A tryptophan lies at one end of the binding site on this target, a nucleotide pyrophosphohydrolase from Lactobacillaceae. Beyond it, the mostly helical surface runs past aromatic and small side chains to a cluster of acidic ones. The binder is a 91-residue miniprotein that meets this surface with its first two helices. All structures and effects on binding described here are computed, not measured, and may be mistaken.

Target sequence: METKDVIADLINFRNERQWQEYHTLESLSRALGIEASEVEKIFLWKNSDDQLSEKDLNDLKFELADVLTYVYFMCEKMDLDPNKIVEEKLAINQNRHWKFDKEDK

Starting binder sequence: GRDRERERQRENFVNFLLAQIKYYQEDNDREELRRMFRKVVSYYAGSAEGRKGRRYLRRLYKPIRAYFDGGEDIDVVLEELREVLRELLAQ

Predicted structure:
Amino acid sequence: METKDVIADLINFRNERQWQEYHTLESLSRALGIEASEVEKIFLWKNSDDQLSEKDLNDLKFELADVLTYVYFMCEKMDLDPNKIVEEKLAINQNRHWKFDKEDK
Amino acid sequence: GRDRERERQRENFVNFLLAQIKYYQEDNDREELRRMFRKVVSYYAGSAEGRKGRRYLRRLYKPIRAYFDGGEDIDVVLEELREVLRELLAQ
């Protein structure tokens, strides 16, 4: 399943509930913040990844899905391909590393 | 102007959260509803420090618990959540 097909499914989900008017970039960013906080909370009383239970891993899986959902809604609203913007930023970061850190080694 | 637009954006987000909660309540998905309440309360009331944070937690905890114990109307919980979120987002 391609990312564009997932985003189309999410848009249908939103439209069936008539939530389009709520999906401003600001509201989506606030929802994203909530879900990112939930990801971190899974580790709150863990000393290492080895302490994650089967339930913890399943919870983490679905919190990551919630984070991606709001990222995808924001990308769709901006007419952006989420994979392309990640590759674009990765290329920038790789080029910055060569520019600024070569002489330190 | 700009202050009125900021208030519209805050109100829009509050309405979005309440619409999602209402949707889960109408679908009778008690686990998702409990999860949604916990996420919102923890994120917003938990970030407020000291007496203010504890006050917001108490304002929300009782009606949420009463709802799940079967004694409270969801609309009471939603209205209290609306008022707390309005206060928190205005800061």

Mutations always refer to the binder. Each design is built on, and compared with, the best one so far, called the working design.

The first design is Q9Y/Y23D, both in helix 1. Q9 hydrogen-bonds to target T24 and rests against E26, while Y23 lies on target R17 and W19 and hydrogen-bonds to the arginine. The design scores far below the starting binder, and no reliable binding mode emerges. A short aspartate probably cannot cover the tryptophan as a ring does, though Q9Y may share the blame.

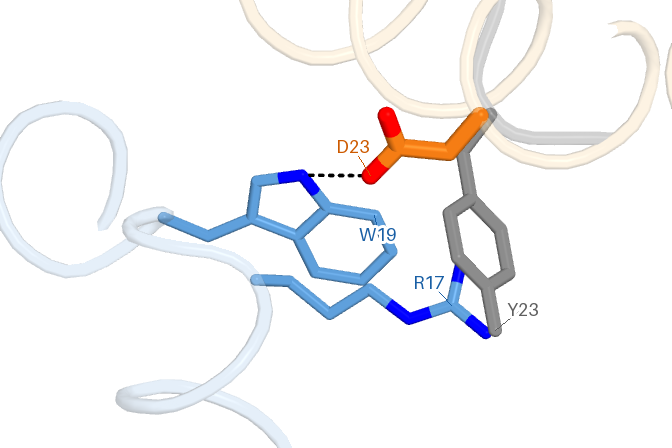
Y23D beside target R17 and W19, with the old side chain in gray, the new one in orange and target residues in blue. In every panel, a dashed line is a polar contact in that particular model; the text counts only contacts that most of the models share.

A45L/P63L changes positions in helices 2 and 3, neither in lasting contact with the target. Computed binding goes up, and this becomes the working design. The leucines make no steady contact either. Elsewhere, binder F13 gains a backbone hydrogen bond to target S27, and binder R35 loses its salt bridges to target E63 and D66. Replacing a proline may steady helix 3, but the contacts do not explain the gain.

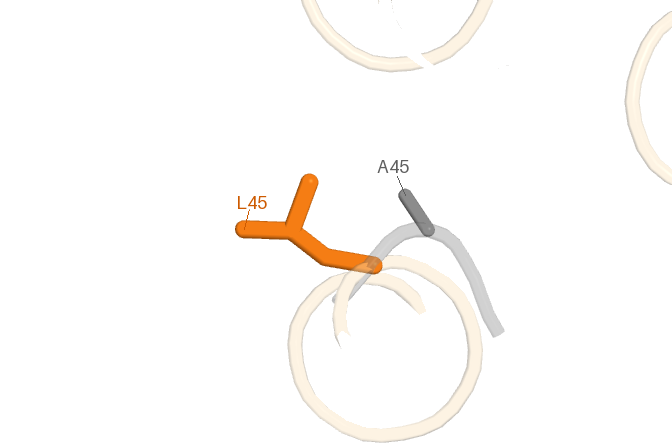
A45L, with no target residue near enough to draw.

In N12H/S42R/L89M, the outgoing N12 lies against target Y22 and hydrogen-bonds to its backbone and to T24 and S27. S42 hydrogen-bonds to target K41, and L89, in helix 4, grazes target R30. The result scores far below the working design, with no dependable placement on the target. Histidine may crowd the space at position 12, and arginine would bring a positive charge up to the target's lysine.

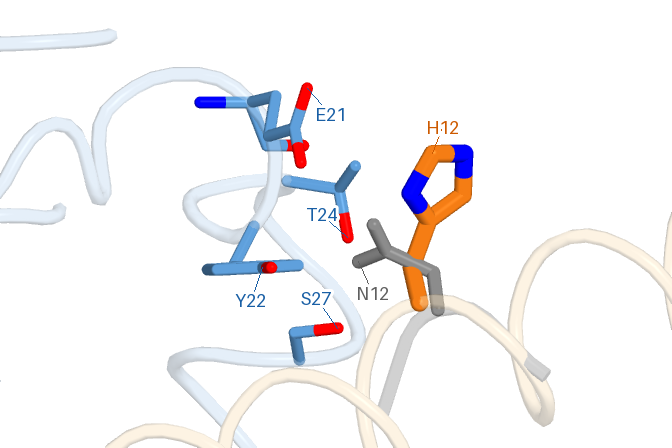
N12H with target E21, Y22, T24 and S27.

F13D/N15V alters the middle of helix 1, where F13 sits on target S27, R30 and A31, and N15 leans on target Y22. Computed binding goes down sharply, and the model cannot settle on a complex. A likely cause is the exchange of a broad nonpolar ring for a small charged group, which is costly to bury.

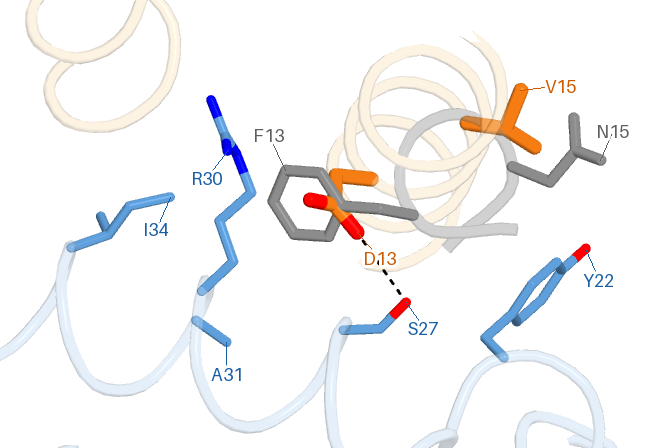
F13D and N15V with target Y22, S27, R30, A31 and I34.

Q9K/F16I replaces the glutamine beside target E26 and a phenylalanine nestled among target W19, Y22, H23 and Y70. This pair scores far below the working design and yields no trustworthy complex. Lysine ought to suit a neighboring glutamate, so suspicion falls on isoleucine, which is hydrophobic but lacks the reach and flat face of a ring.

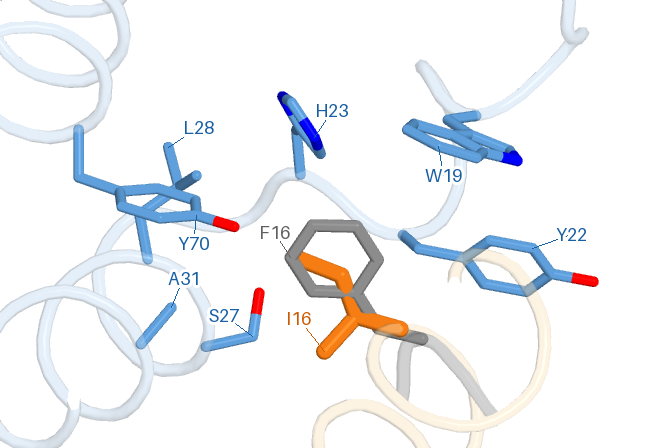
F16I among target W19, Y22, H23, S27, L28, A31 and Y70.

Next comes Q9R/A19F/Y23T. Q9 touches target E26, A19 fits against target W19 and Y22, and Y23 covers target R17 and W19. Computed binding goes down by a wide margin. R9 forms a salt bridge with E26 and T23 hydrogen-bonds to W19, but the bond to R17 is gone, and binder F19 and F16 both lack the earlier contact with W19. A bulky ring at position 19 may disturb the fit, and the new polar contacts evidently do not compensate.

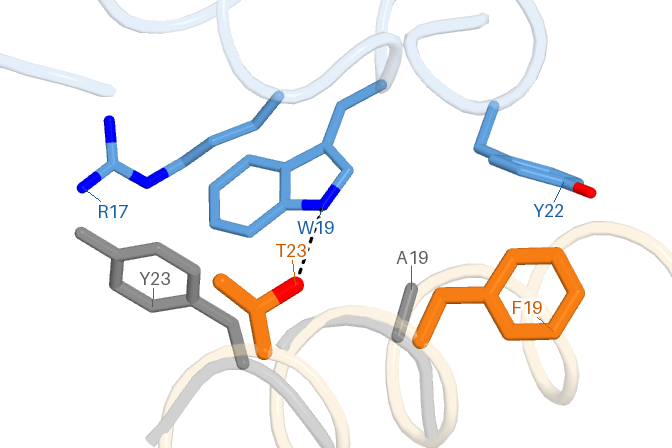
A19F and Y23T with target R17, W19 and Y22.

Q25L/E49D/K52E changes residues in helix 1, a loop and helix 3, none of which holds a steady target contact. The design scores far above the working design and takes its place. The new side chains also stay off the target, while binder F16 shifts from target W19 toward S27 and A31, and binder F13 loses its backbone hydrogen bond. Similar shifts accompanied Q9R/A19F/Y23T, so they hardly explain the gain. An effect on the binder's own fold is possible.

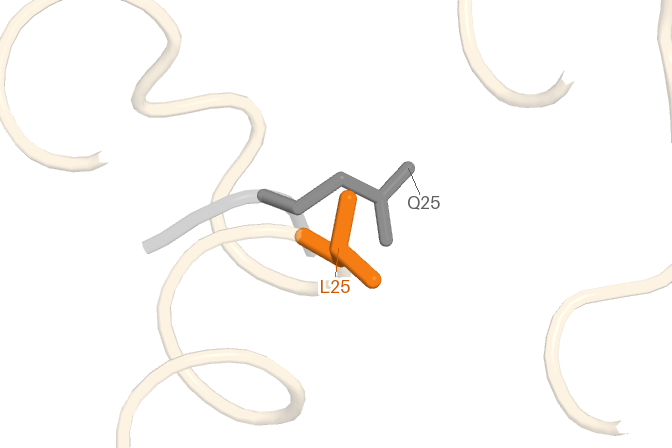
Q25L, which has no target residue close enough to show.

Q9S/F13H/Q20F acts along helix 1. Q9 rests on target E26, F13 now spans target S27, R30, A31 and I34, and Q20 lies against target W19. Computed binding goes down steeply. S9 hydrogen-bonds to E26 and R30, and F20 stays on W19, but H13 keeps only R30. The smaller, more polar ring seems a poor cover for the nonpolar patch at A31 and I34.

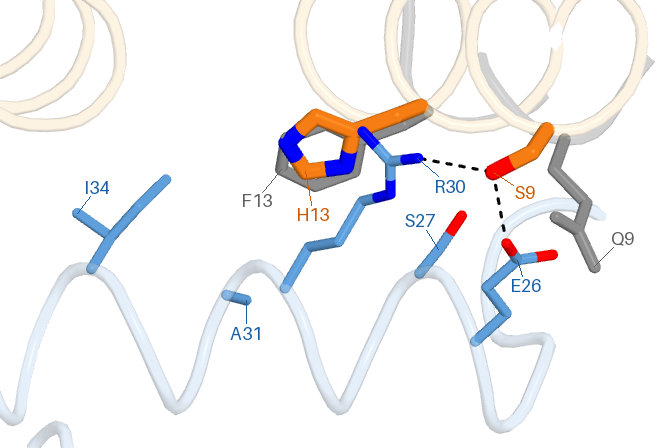
F13H and Q9S with target E26, S27, R30, A31 and I34.

F13L/A19H replaces the same phenylalanine, along with the alanine next to target W19 and Y22. It scores far below the working design. H19 keeps both neighbors and adds a hydrogen bond to W19, but L13 reaches only target R30, and binder N12 loses its hydrogen bonds. Hydrophobicity alone may not be enough at position 13, although the larger residue at 19 could also be displacing the helix.

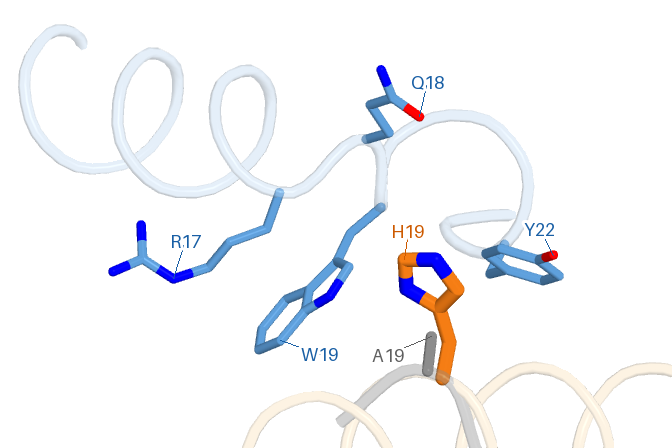
A19H with target R17, Q18, W19 and Y22.

F13I/Y23I/K39R involves both contact helices. F13 covers the patch around target A31, Y23 lies over target R17 and W19, and K39, in helix 2, lies along target E35 and E38 and forms salt bridges with E35, E63 and D66. Computed binding goes down heavily, leaving no credible docked arrangement. Arginine preserves the charge, so the loss of both aromatic rings is the more plausible cause.

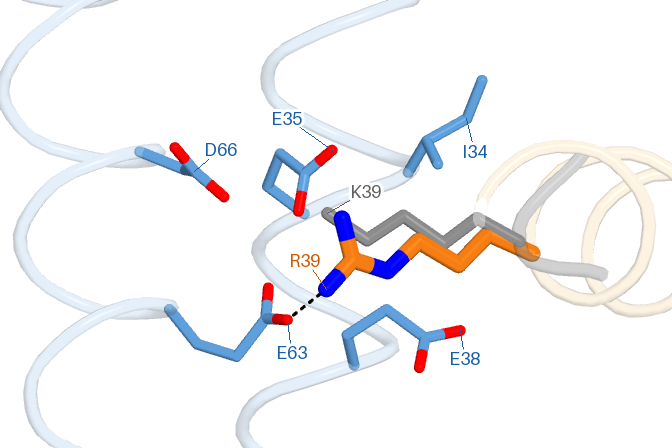
K39R with target I34, E35, E38, E63 and D66.

R10F/K39V/V40Y changes that same lysine and two peripheral residues: R10 brushes target R30, and V40 brushes target I34. The design scores below the working design. F10 remains marginal and Y40 settles onto I34, while binder F13 loses target A31. V39 touches only target E38 and can form no salt bridges, which probably leaves the acidic cluster short of a partner.

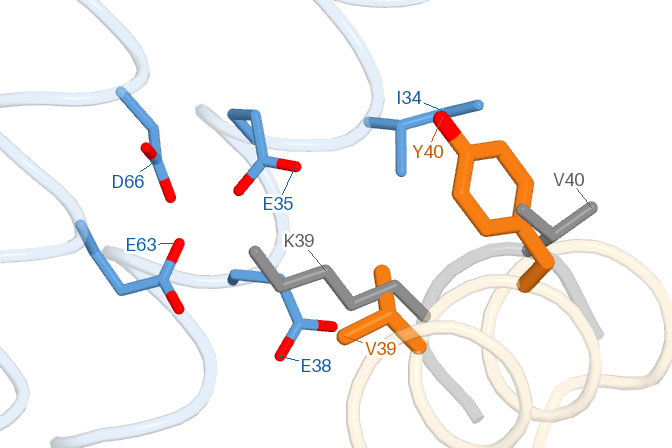
K39V and V40Y with target I34, E35, E38, E63 and D66.

F13Q/F16N puts amides in place of both central phenylalanines, which together cover target Y22, H23, S27, R30, A31 and I34. Computed binding goes down drastically, and the binder finds no convincing position. These rings likely form the hydrophobic core of the interface, a role that small polar groups fill poorly.

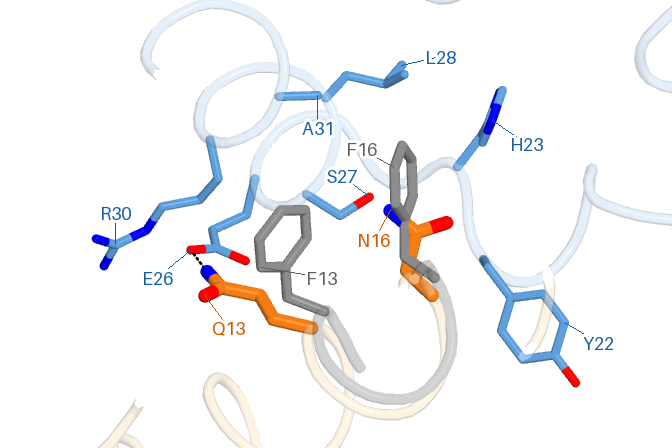
F16N and F13Q with target Y22, H23, E26, S27, L28, R30 and A31.

Q20W/Y23Q concerns the residues on target W19, of which Y23 also bonds to target R17. The design scores about level with the working design, which is retained. W20 lies against W19 and reaches the target's own F13, whereas Q23 only skims R17 and W19. The ring gained at position 20 may offset the one lost at 23.

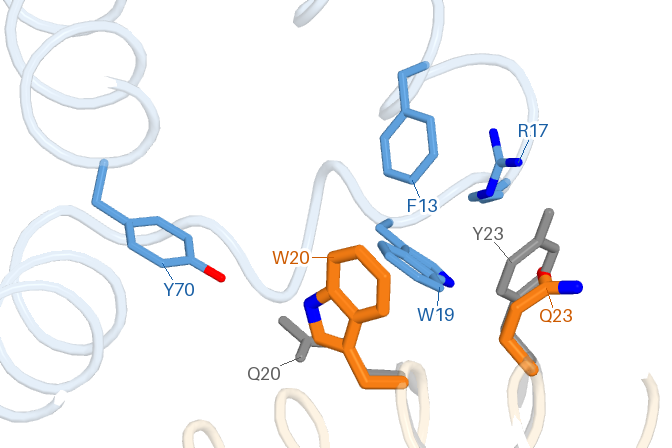
Q20W and Y23Q with target F13, R17, W19 and Y70.

F13D/N15V/Q20W combines mutations seen earlier, replacing the ring over target A31, the asparagine on target Y22 and the glutamine on target W19. It scores far below the working design. D13 forms a salt bridge with target R30 and a hydrogen bond to S27, V15 stays on Y22, and W20 hydrogen-bonds to target Y70. Yet position 13 no longer covers A31 or I34, and well-matched polar contacts appear to be no substitute for that packing.

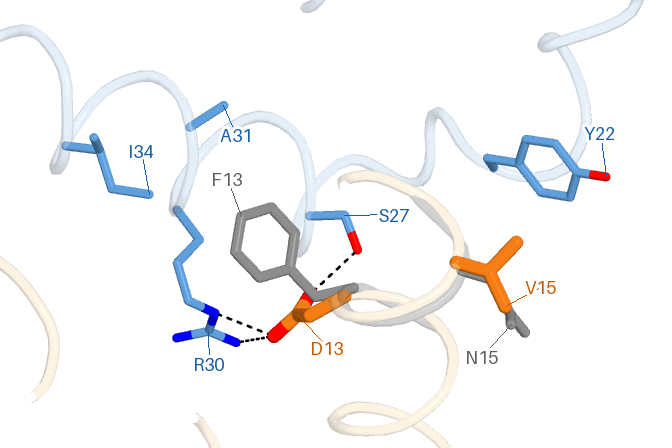
F13D and N15V beside target Y22, S27, R30, A31 and I34.

In F16W/Y43Q, the outgoing F16 touches target Y22, H23, S27 and A31, and Y43, in helix 2, lies across target G33, I34 and S37. Computed binding goes down. W16 extends its reach to target W19, L28 and Y70, but Q43 retains only I34. Glycine leaves a flat spot on the target helix that suits a ring, so uncovering it may outweigh the added contacts. The tryptophan could also be too large.

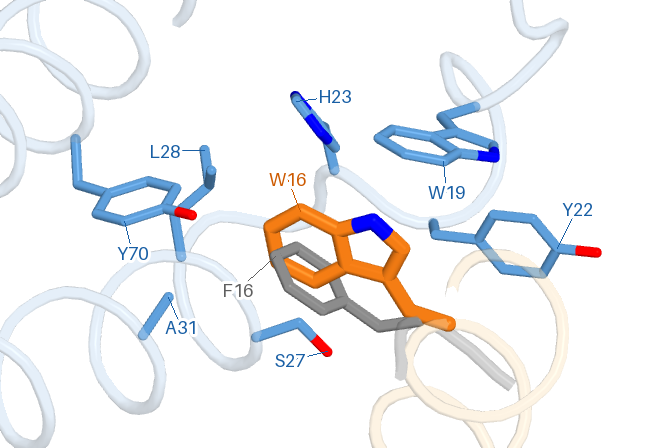
F16W among target W19, Y22, H23, S27, L28, A31 and Y70.

F16Y/K39R makes conservative changes to the ring beside target H23 and the lysine in the acidic cluster. The pair scores below the working design. Y16 hydrogen-bonds to H23 and touches target W19 but leaves S27 and A31, while R39 keeps the salt bridges to target E35 and E63 and loses D66. Both positions may be sensitive to exact shape, though their effects cannot be separated.

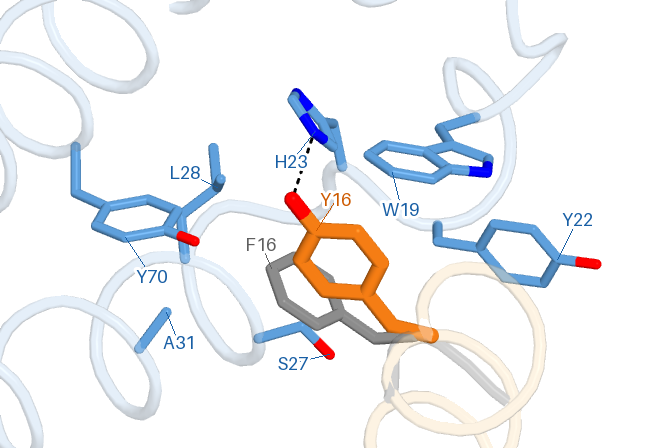
F16Y with target W19, Y22, H23, S27, L28, A31 and Y70.

N15V/Q20Y/Y43N replaces the residues on target Y22, on target W19, and across target G33, I34 and S37, respectively. Computed binding goes down. V15 and Y20 keep their partners, Y20 adds a hydrogen bond to target H23, and binder N12 loses its hydrogen bonds. Like glutamine before it, N43 holds only I34, again suggesting that this flat stretch favors a ring.

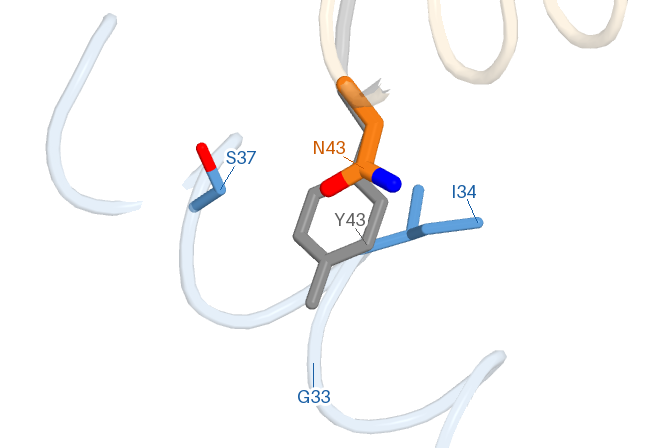
Y43N with target G33, I34 and S37.

N12A/L89V removes the asparagine that hydrogen-bonds to target T24, S27 and the backbone of Y22, and shortens a leucine that now has no steady target contact. The design scores above the working design and replaces it. A12 only grazes S27, and V89 only grazes target R30. The asparagine's bonds are thus dispensable here, perhaps because they barely repay the cost of stripping water from the amide. Alanine also favors a helix, but either mutation could account for the gain.

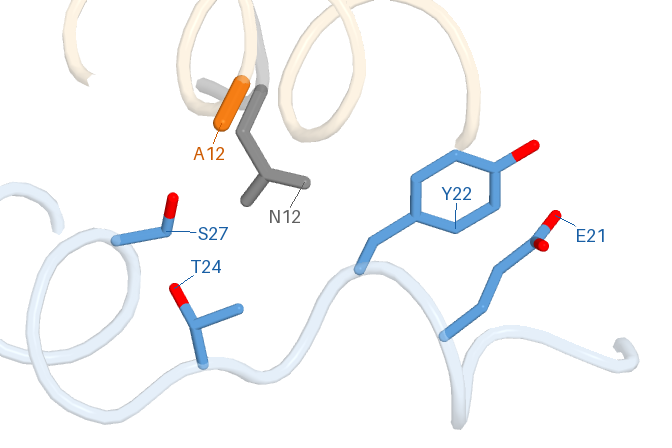
N12A with target E21, Y22, T24 and S27.

Q9F/A19N/Y23F changes the glutamine on target E26, the alanine on target Y22, and the tyrosine on target R17 and W19. Computed binding goes down a long way. Each new residue keeps those neighbors, but F23 has no hydroxyl to bond with R17. Q20W/Y23Q gave up that bond with no net penalty, so a nonpolar ring beside the glutamate or a larger residue at position 19 may matter as well. The contacts alone do not account for so large a drop.

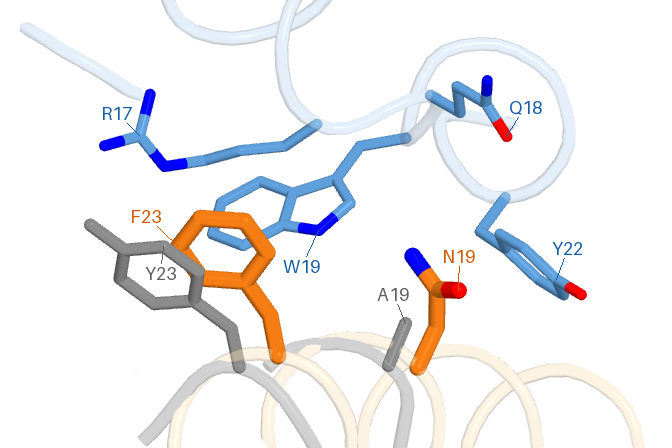
Y23F and A19N with target R17, Q18, W19 and Y22.

The best design overall is the one completed by N12A/L89V. It carries N12A/Q25L/A45L/E49D/K52E/P63L/L89V, scores far above the starting binder and has a confidently predicted interface.

Final binder sequence: GRDRERERQREAFVNFLLAQIKYYLEDNDREELRRMFRKVVSYYLGSADGREGRRYLRRLYKLIRAYFDGGEDIDVVLEELREVLRELVAQ

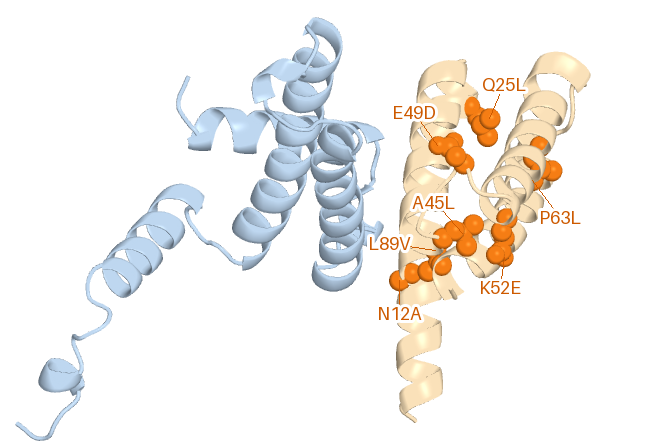
The whole final complex, with the target in pale blue, the binder in pale orange and side chains that differ from the start as orange spheres.

For this target, the predictions favor a binder with phenylalanines at positions 13 and 16, covering the surface from target Y22 and H23 to A31 and I34. Every design that replaces either one scores lower, whether the substitute is polar, aliphatic or another ring, although each also carries other mutations. Target W19 appears to want an aromatic partner, supplied by Y23 with its hydrogen bond to target R17, or possibly by tryptophan at position 20. On helix 2, the favored residues are lysine at 39 for target E35, E63 and D66, tyrosine at 43 across target G33, I34 and S37, and serine at 42 beside target K41.

Small side chains look preferable at positions 12 and 19, and no design that replaces Q9 does better. The main thing to avoid is trading ring packing for an extra hydrogen bond or salt bridge. The predicted gains come from designs that leave the aromatic core and K39 intact and change residues at the edge of the interface or away from it.